The target is a cytotoxic translational repressor from a bacterial toxin-antitoxin system.

Target sequence: MVCPRTRRRDRGVSPKRGDRAAPPPIGDEFDLRFANTEAANGWDHLYRHAAGNLRRAFDKIRSAPRAADDPARHHRLKGKLGSTVWKGQTLERWQYEVTGGGHIWYLVDDANRTAWITYAGTGHPKATD

The site centres on strands carrying H75, T84, R93, W105 and Y119. Around them lie the stretch from L77 to L81, a helix bearing E38, and a loop from G123 to K126.

The binder is an 81-residue minibinder that approaches mainly through its third and fourth helices.

Starting sequence: QAELTPAEDAELQSLVDAFRAANEAGATDRTGLHARHDAFVDKYLPGSSDQEKAFLRSLGDKDPDQFGRYMLQLMREVKAQ

Backbone model:
């Protein structure tokens, strides 16, 4: 089975803004979509480096985007970063730590039942601190 | 979507340039750079947690250009609030 990275969205070279990050939601799940191309590219990078951890992050975000059961890894950002105006609505910004140094930041859009991924990737070039 | 002033842009660009210079020099001690970064975050993204600052400065260490783009986006969003 070939890696599904290509042919997936008929966009040519890279995923686009608005693309669904994963299979469609079921039940009360949130949909995960990319807010920008850099987030989509960072998601693909995390997939190549930490697929299992990324799958856990995906499952958690879509089932419970505001979960409080692991606040060290999964929490709303503090201060001014904790909210932003996105398409005319004030949305909360949340973080999920995928692995040591791997992070997802996303906006929780209740009206559309969507988590808009604004960043995905690693911040550390090599070692943890 | 608020625009940054030229002074704000210059401050951000100066910080991005400091991350680049540290990378070009192969700097392993980044204490001063990170303190400067954290003060910048306190000024423009007030109320950020220690975890958020650590993430953002690690992005600066890894990829100063991506750091610059993402920081610009965040600053514009906060300013528009």
């Amino acid at each position: 089975m070939v890696c599904p990275r290509t042919r997936r969205r008929d966009r040519g070279v890279s995923p686009k803004r608005g693309d669904r990050a994963a299979p469609p939601p079921i039940g009360d799940e949130f949909d995960l979509r990319f807010a920008n191309t850099e987030a989509a590219n960072g998601w693909d990078h995390l997939y190549r480096h930490a697929a299992g951890n990324l799958r856990r992050a995906f499952d958690k975000i879509r089932s419970a985007p505001r979960a409080a059961d692991d606040p060290a890894r999964h929490h709303r950002l503090k201060g001014k970063l904790g909210s932003t105006v996105w398409k005319g609505q004030t949305l909360e910004r949340w973080q999920y730590e995928v692995t040591g140094g791997g992070h997802i930041w996303y906006l929780v859009d209740d009206a559309n039942r969507t988590a808009w991924i604004t960043y995905a990737g690693t911040g550390h070039p090599k070692a943890t601190d | 979507q608020a625009e940054l002033t030229p002074a704000e842009d210059a401050e951000l660009q100066s910080l991005v340039d400091a991350f680049r210079a540290a990378n070009e020099a192969g700097a392993t001690d980044r204490t001063g750079l990170h303190a400067r970064h954290d003060a910048f975050v306190d000024k423009y993204l007030p109320g950020s947690s220690d975890q958020e600052k650590a993430f953002l400065r690690s992005l600066g260490d890894k990829d100063p250009d991506q750091f610059g783009r993402y920081m610009l986006q965040l600053m514009r969003e906060v300013k528009a609030q």

All structures and binding changes here are computed, and none is measured. Each round is compared with the parent, the best design up to that point.

## Round 1: position 74

L to Q at position 74 ranks far lower. In the parent, this helix 4 leucine rests against the target's L81 and W105. The variant has no reliable modelled pose, but a polar amide is plausibly a poor partner for these nonpolar side chains.

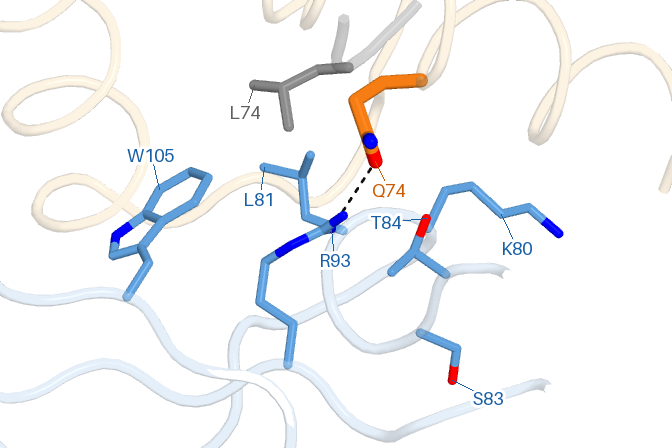
L to Q at position 74 near L81 and W105, with the old side chain gray, the new one orange and target residues blue. Here and below, any dashes link polar atoms that lie close in one sampled model; the discussion ignores those that don't recur across predictions.

## Round 2: position 52

E to K at position 52 underperforms badly in silico. The helix 3 glutamate lies against target L77 and K78 and hydrogen bonds to the K78 backbone. No dependable pose emerges with lysine, whose positive charge may be unwelcome beside K78.

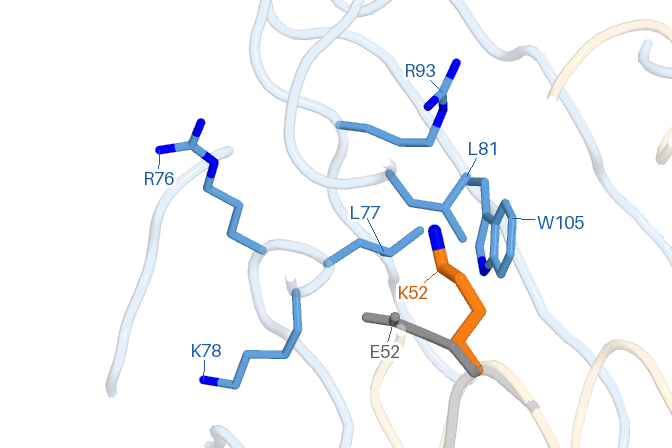
E to K at position 52, laid onto the parent's pose, near target L77 and K78.

## Round 3: position 51

With Q to M at position 51, predicted binding weakens sharply. Glutamine, on helix 3, makes a hydrogen bond to target H75 that methionine is poorly equipped to replace. The variant's placement is uncertain, so the cause remains open.

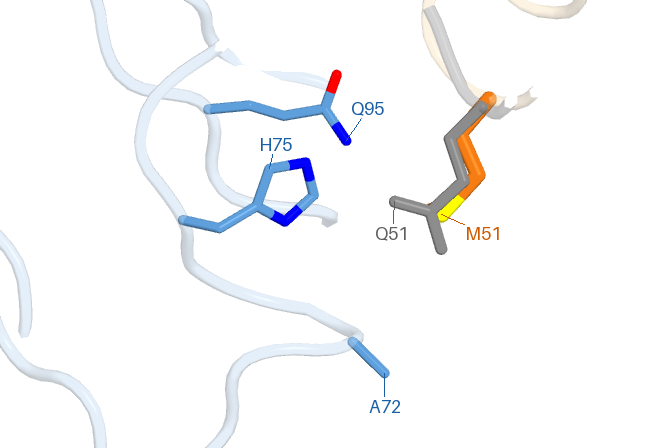
Q to M at position 51, with target A72, H75 and Q95.

## Round 4: position 48

S to G at position 48 ranks lower. The loop serine only grazes target K78 and L81, and glycine similarly grazes K78 and G79. Elsewhere, binder Y70 gains contact with target T118, while binder Q81 loses its hydrogen bond to the K80 backbone. Glycine may loosen the loop, though these contacts do not establish that.

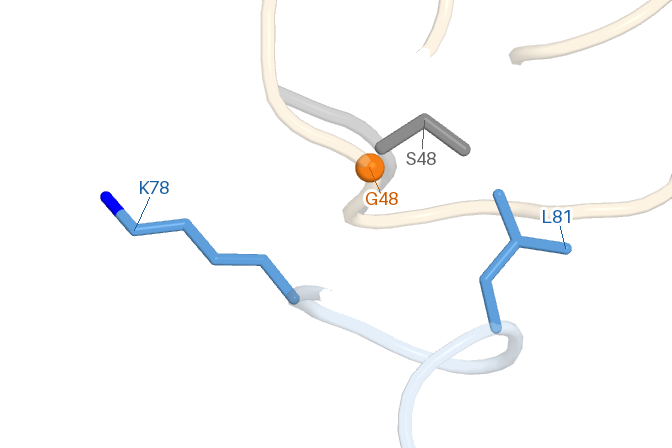
S to G at position 48, with target K78 and L81.

## Round 5: positions 46 and 73

P to A at position 46, together with Q to A at position 73, is predicted to weaken binding greatly. The loop proline sits against target K80, and their backbones share a hydrogen bond. Q73, on helix 4, just brushes target N36. Losing proline's rigidity could matter, but the mutations come together and yield no trustworthy pose, so neither can be singled out.

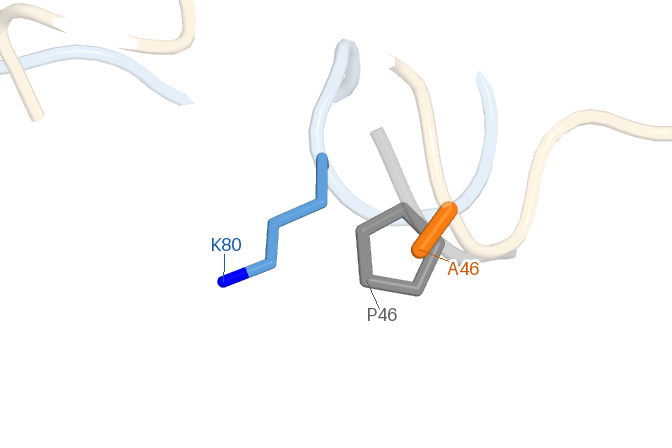
P to A at position 46, with target K80.

## Round 6: position 69

R to Y at position 69 underperforms in silico. The helix 4 arginine forms a salt bridge with target E38. Tyrosine still touches E38 and hydrogen bonds to it, but offers no opposite charge, which probably costs something. Binder Y70 also loses its hydrogen bond to target T118.

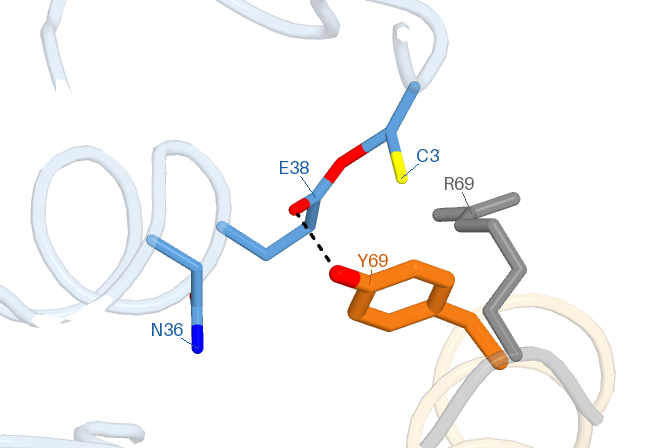
R to Y at position 69, with target N36 and E38.

## Round 7: position 70

Y to F at position 70 ranks far higher and gives the new parent. On helix 4, either ring packs against target W105 and Y119. Removing the hydroxyl removes the hydrogen bond to T118, and binder R69 also stops packing against E38.

Lost contacts alone cannot explain a gain. One reading is that the hydroxyl costs more to strip of water than its hydrogen bond repays, so a fully nonpolar ring suits this aromatic patch better.

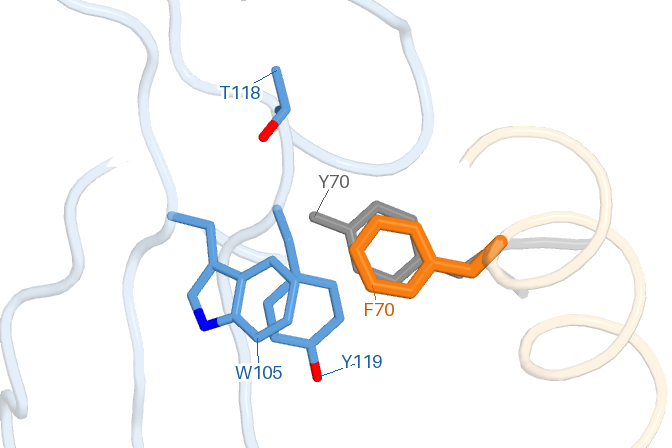
Y to F at position 70, with target W105, T118 and Y119.

## Round 8: positions 52 and 62

Combining E to F at position 52 with K to E at position 62 ranks far lower. Both sit on helix 3, where E52 meets target L77 and K78, and K62 lies along G123, H124 and P125. One mutation replaces a polar group with a bulky ring and the other reverses a charge. The model finds no convincing pose, and either could be responsible.

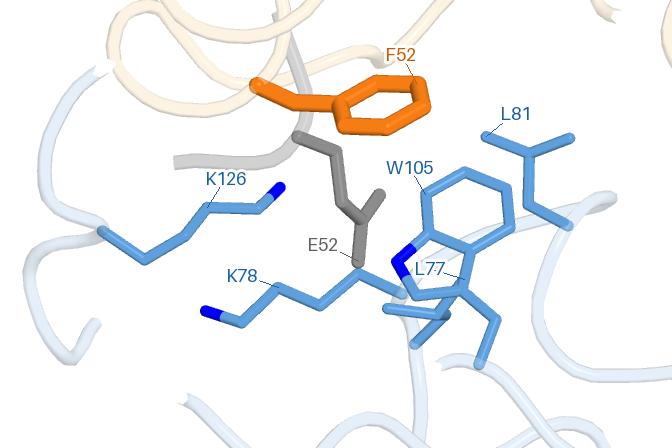
E to F at position 52, with target L77, K78, L81 and W105.

## Round 9: position 52

E to D at position 52 is predicted to weaken binding substantially. Aspartate keeps the charge but is one carbon shorter. It gives up glutamate's contacts with target L77 and K78 and touches L81 as the pose shifts. Binder Q66 gains packing on Y119, but K62 leaves H124 and Q81 loses its bond to the K80 backbone. In this parent, the shorter side chain apparently cannot hold the original arrangement.

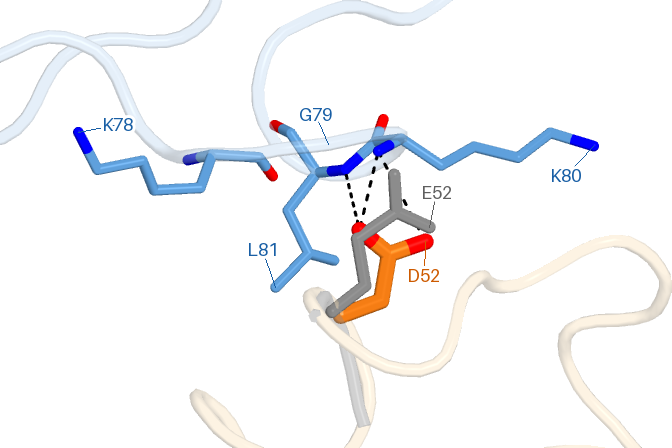
E to D at position 52, with the old binder laid onto the new pose, near target K78 to L81.

## Round 10: position 74

L to Y at position 74 underperforms by a wide margin in silico. Tyrosine keeps leucine's contacts with target L81 and W105 and also reaches R93, while binder Q81 loses its hydrogen bond to the K80 backbone. The larger, partly polar side chain may fit awkwardly in a space that suits leucine.

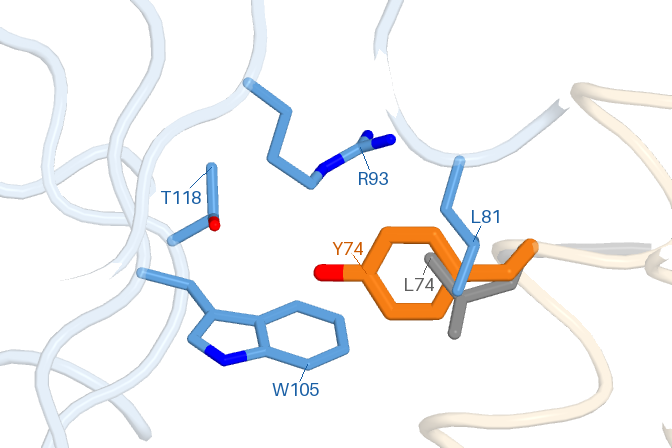
L to Y at position 74, with target L81, R93 and W105.

## Round 11: position 77

Predicted binding falls steeply with E to L at position 77. This helix 4 glutamate hydrogen bonds to target T84 and forms a salt bridge with R93. Leucine can do neither and merely skims T84, V85 and R93, while binder K62 loses contact with H124. The missing polar interactions are the likely cost.

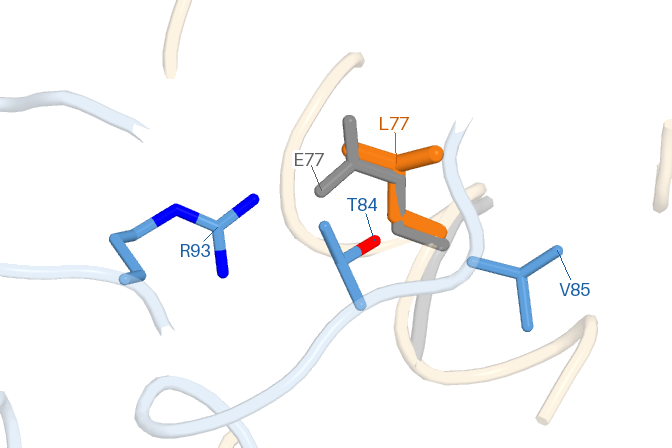
E to L at position 77, with target T84, V85 and R93.

## Round 12: position 74

L to R at position 74 ranks far lower. Arginine would put a positive charge where leucine meets target L81 and W105, close to R93, and no reliable pose results. Taken with glutamine and tyrosine, this suggests a need for a compact, nonpolar side chain.

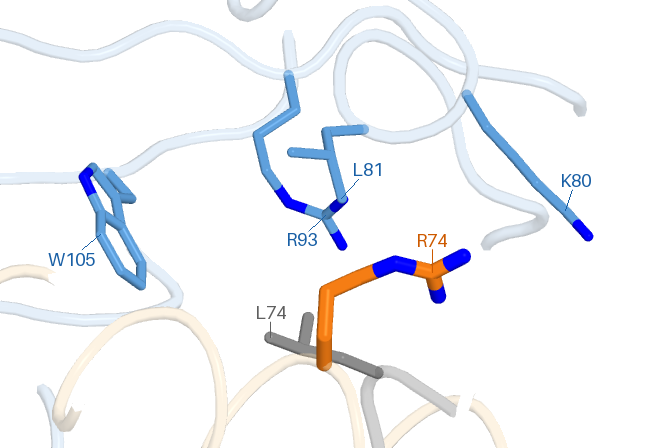
L to R at position 74, with target L81, R93 and W105.

## Round 13: position 51

Q to L at position 51 leaves the ranking about level, and the parent stays. Leucine gives up the hydrogen bond to target H75 and hardly touches that residue. The bond therefore seems dispensable here, so its loss is an incomplete explanation for methionine's result in round 3, which also had a different parent.

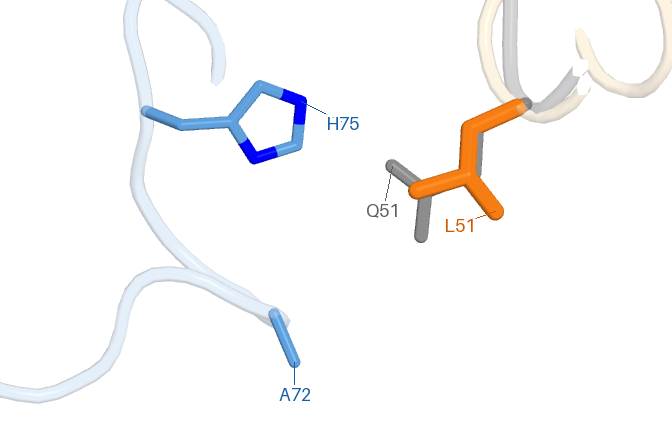
Q to L at position 51, with target A72 and H75.

## Round 14: positions 52 and 66

E to Q at position 52, paired with Q to R at position 66, outperforms the parent in silico, and both are carried forward. Q52 preserves glutamate's packing on target L77 and K78 and its hydrogen bond to the K78 backbone.

On helix 4, Q66 has only glancing contact with target E38 and Y119. The longer arginine packs against Y119 and hydrogen bonds to the backbones of E38 and A120. These new contacts make R66 a plausible contributor, though this round cannot separate the two mutations.

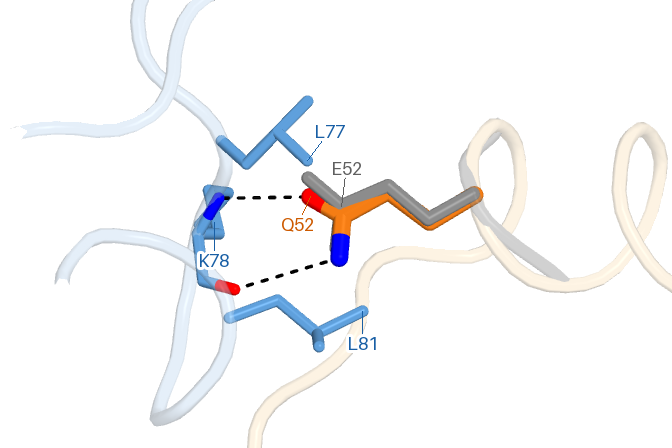
E to Q at position 52, with target L77, K78 and L81.

## Round 15: position 52

Q to D at position 52 is predicted to strengthen binding, and this variant becomes the parent. Aspartate lets go of target K78, stays against L77 and gains a hydrogen bond to H75.

The same residue ranks far lower in round 9, and the two D52 designs differ only at position 66. R66 may steady the pose enough for the short acid to engage H75. A side chain's value can depend on the rest of the interface.

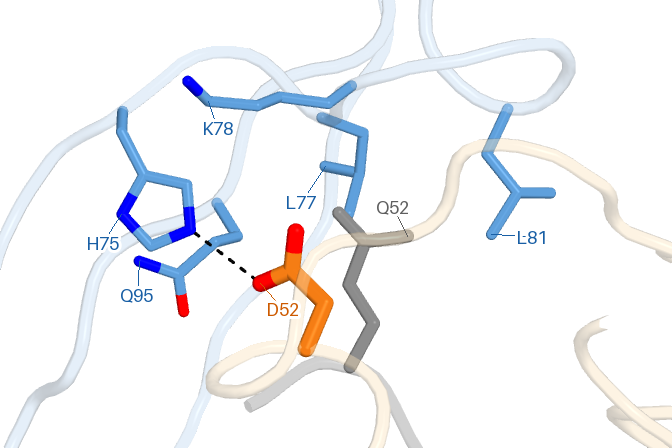
Q to D at position 52, with target H75, L77 and K78.

## Round 16: positions 63 and 77

D to E at position 63 plus E to K at position 77 underperforms heavily in silico. The loop residue D63 rests on target K126, while E77 pairs with T84 and R93. Lysine facing R93 should be repulsive, consistent with round 11's hint that the acid matters. With no dependable pose and two mutations at once, that remains an inference.

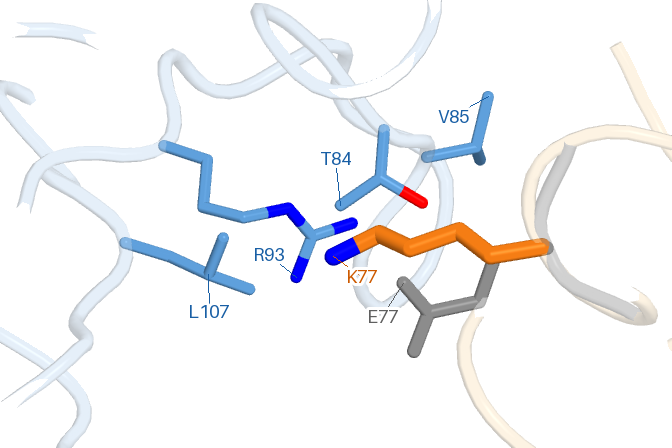
E to K at position 77, laid onto the parent's pose, near target T84 and R93.

## Round 17: position 45

L to W at position 45 ranks far lower. Both side chains touch target L81 from the binder's loop. With tryptophan, however, neighbouring P46 loses its packing and backbone hydrogen bond with K80, and D52 loses its bond to H75. The bulky ring probably displaces the loop.

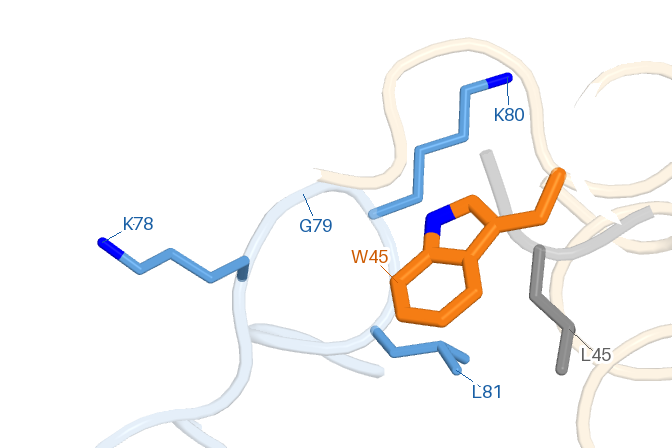
L to W at position 45, with target K80 and L81.

## Round 18: position 50

D to E at position 50 makes little difference in silico, so the parent stays. Neither residue at this helix 3 position keeps a steady contact with the target, and the charge is unchanged.

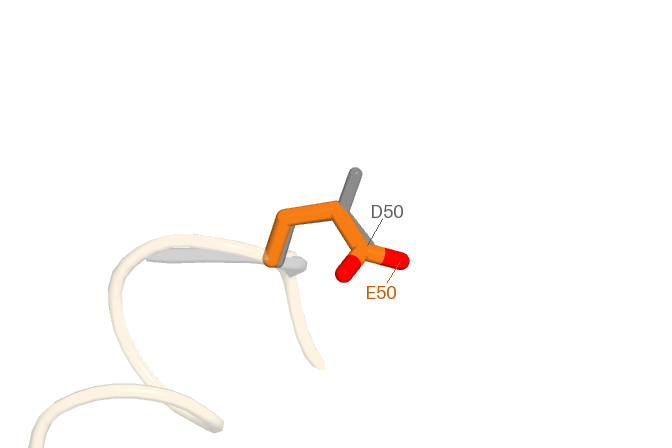
D to E at position 50, with no target residue close enough to be drawn.

## The resulting design

The best design is the one from round 15. Relative to the start, it carries E to D at position 52, Q to R at position 66 and Y to F at position 70. It ranks far higher than the start, and its interface is predicted with confidence.

Final sequence: QAELTPAEDAELQSLVDAFRAANEAGATDRTGLHARHDAFVDKYLPGSSDQDKAFLRSLGDKDPDRFGRFMLQLMREVKAQ

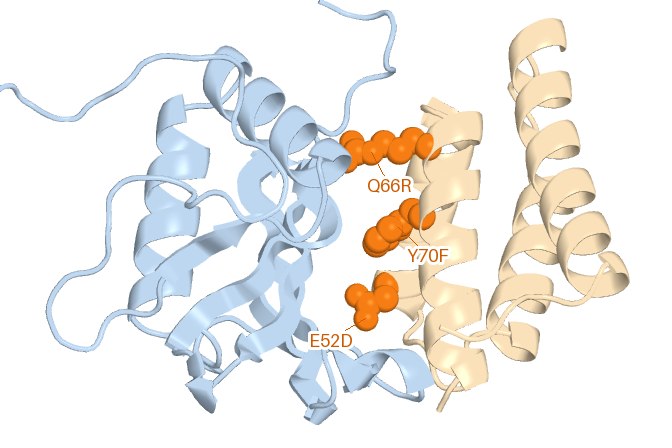
The whole final complex, with the target pale blue, the binder pale orange and side chains that differ from the start as orange spheres.

## What this target wants

The predictions favor a closely fitted nonpolar centre. Binder F70 covers target W105 and Y119, while leucines at 74 and 45 meet L81. Binder F55, L56 and L59 complete the cover over W105 and Y119, although their contribution is untested.

Around this centre, the predictions favor matched polar groups: an acid at binder position 77 for target T84 and R93, and arginines at 66 and 69 near target E38. Position 52 does best as aspartate reaching H75, but only with R66 present. The loop is best left with S48 and with P46 against target K80. Position 50 tolerates either acid, and position 51 accepts glutamine or leucine.

The changes to avoid are a hydroxyl on the ring at 70, polar or larger residues at 74, tryptophan at 45, lysine at 52, methionine at 51, and loss of the charge at 69 or 77.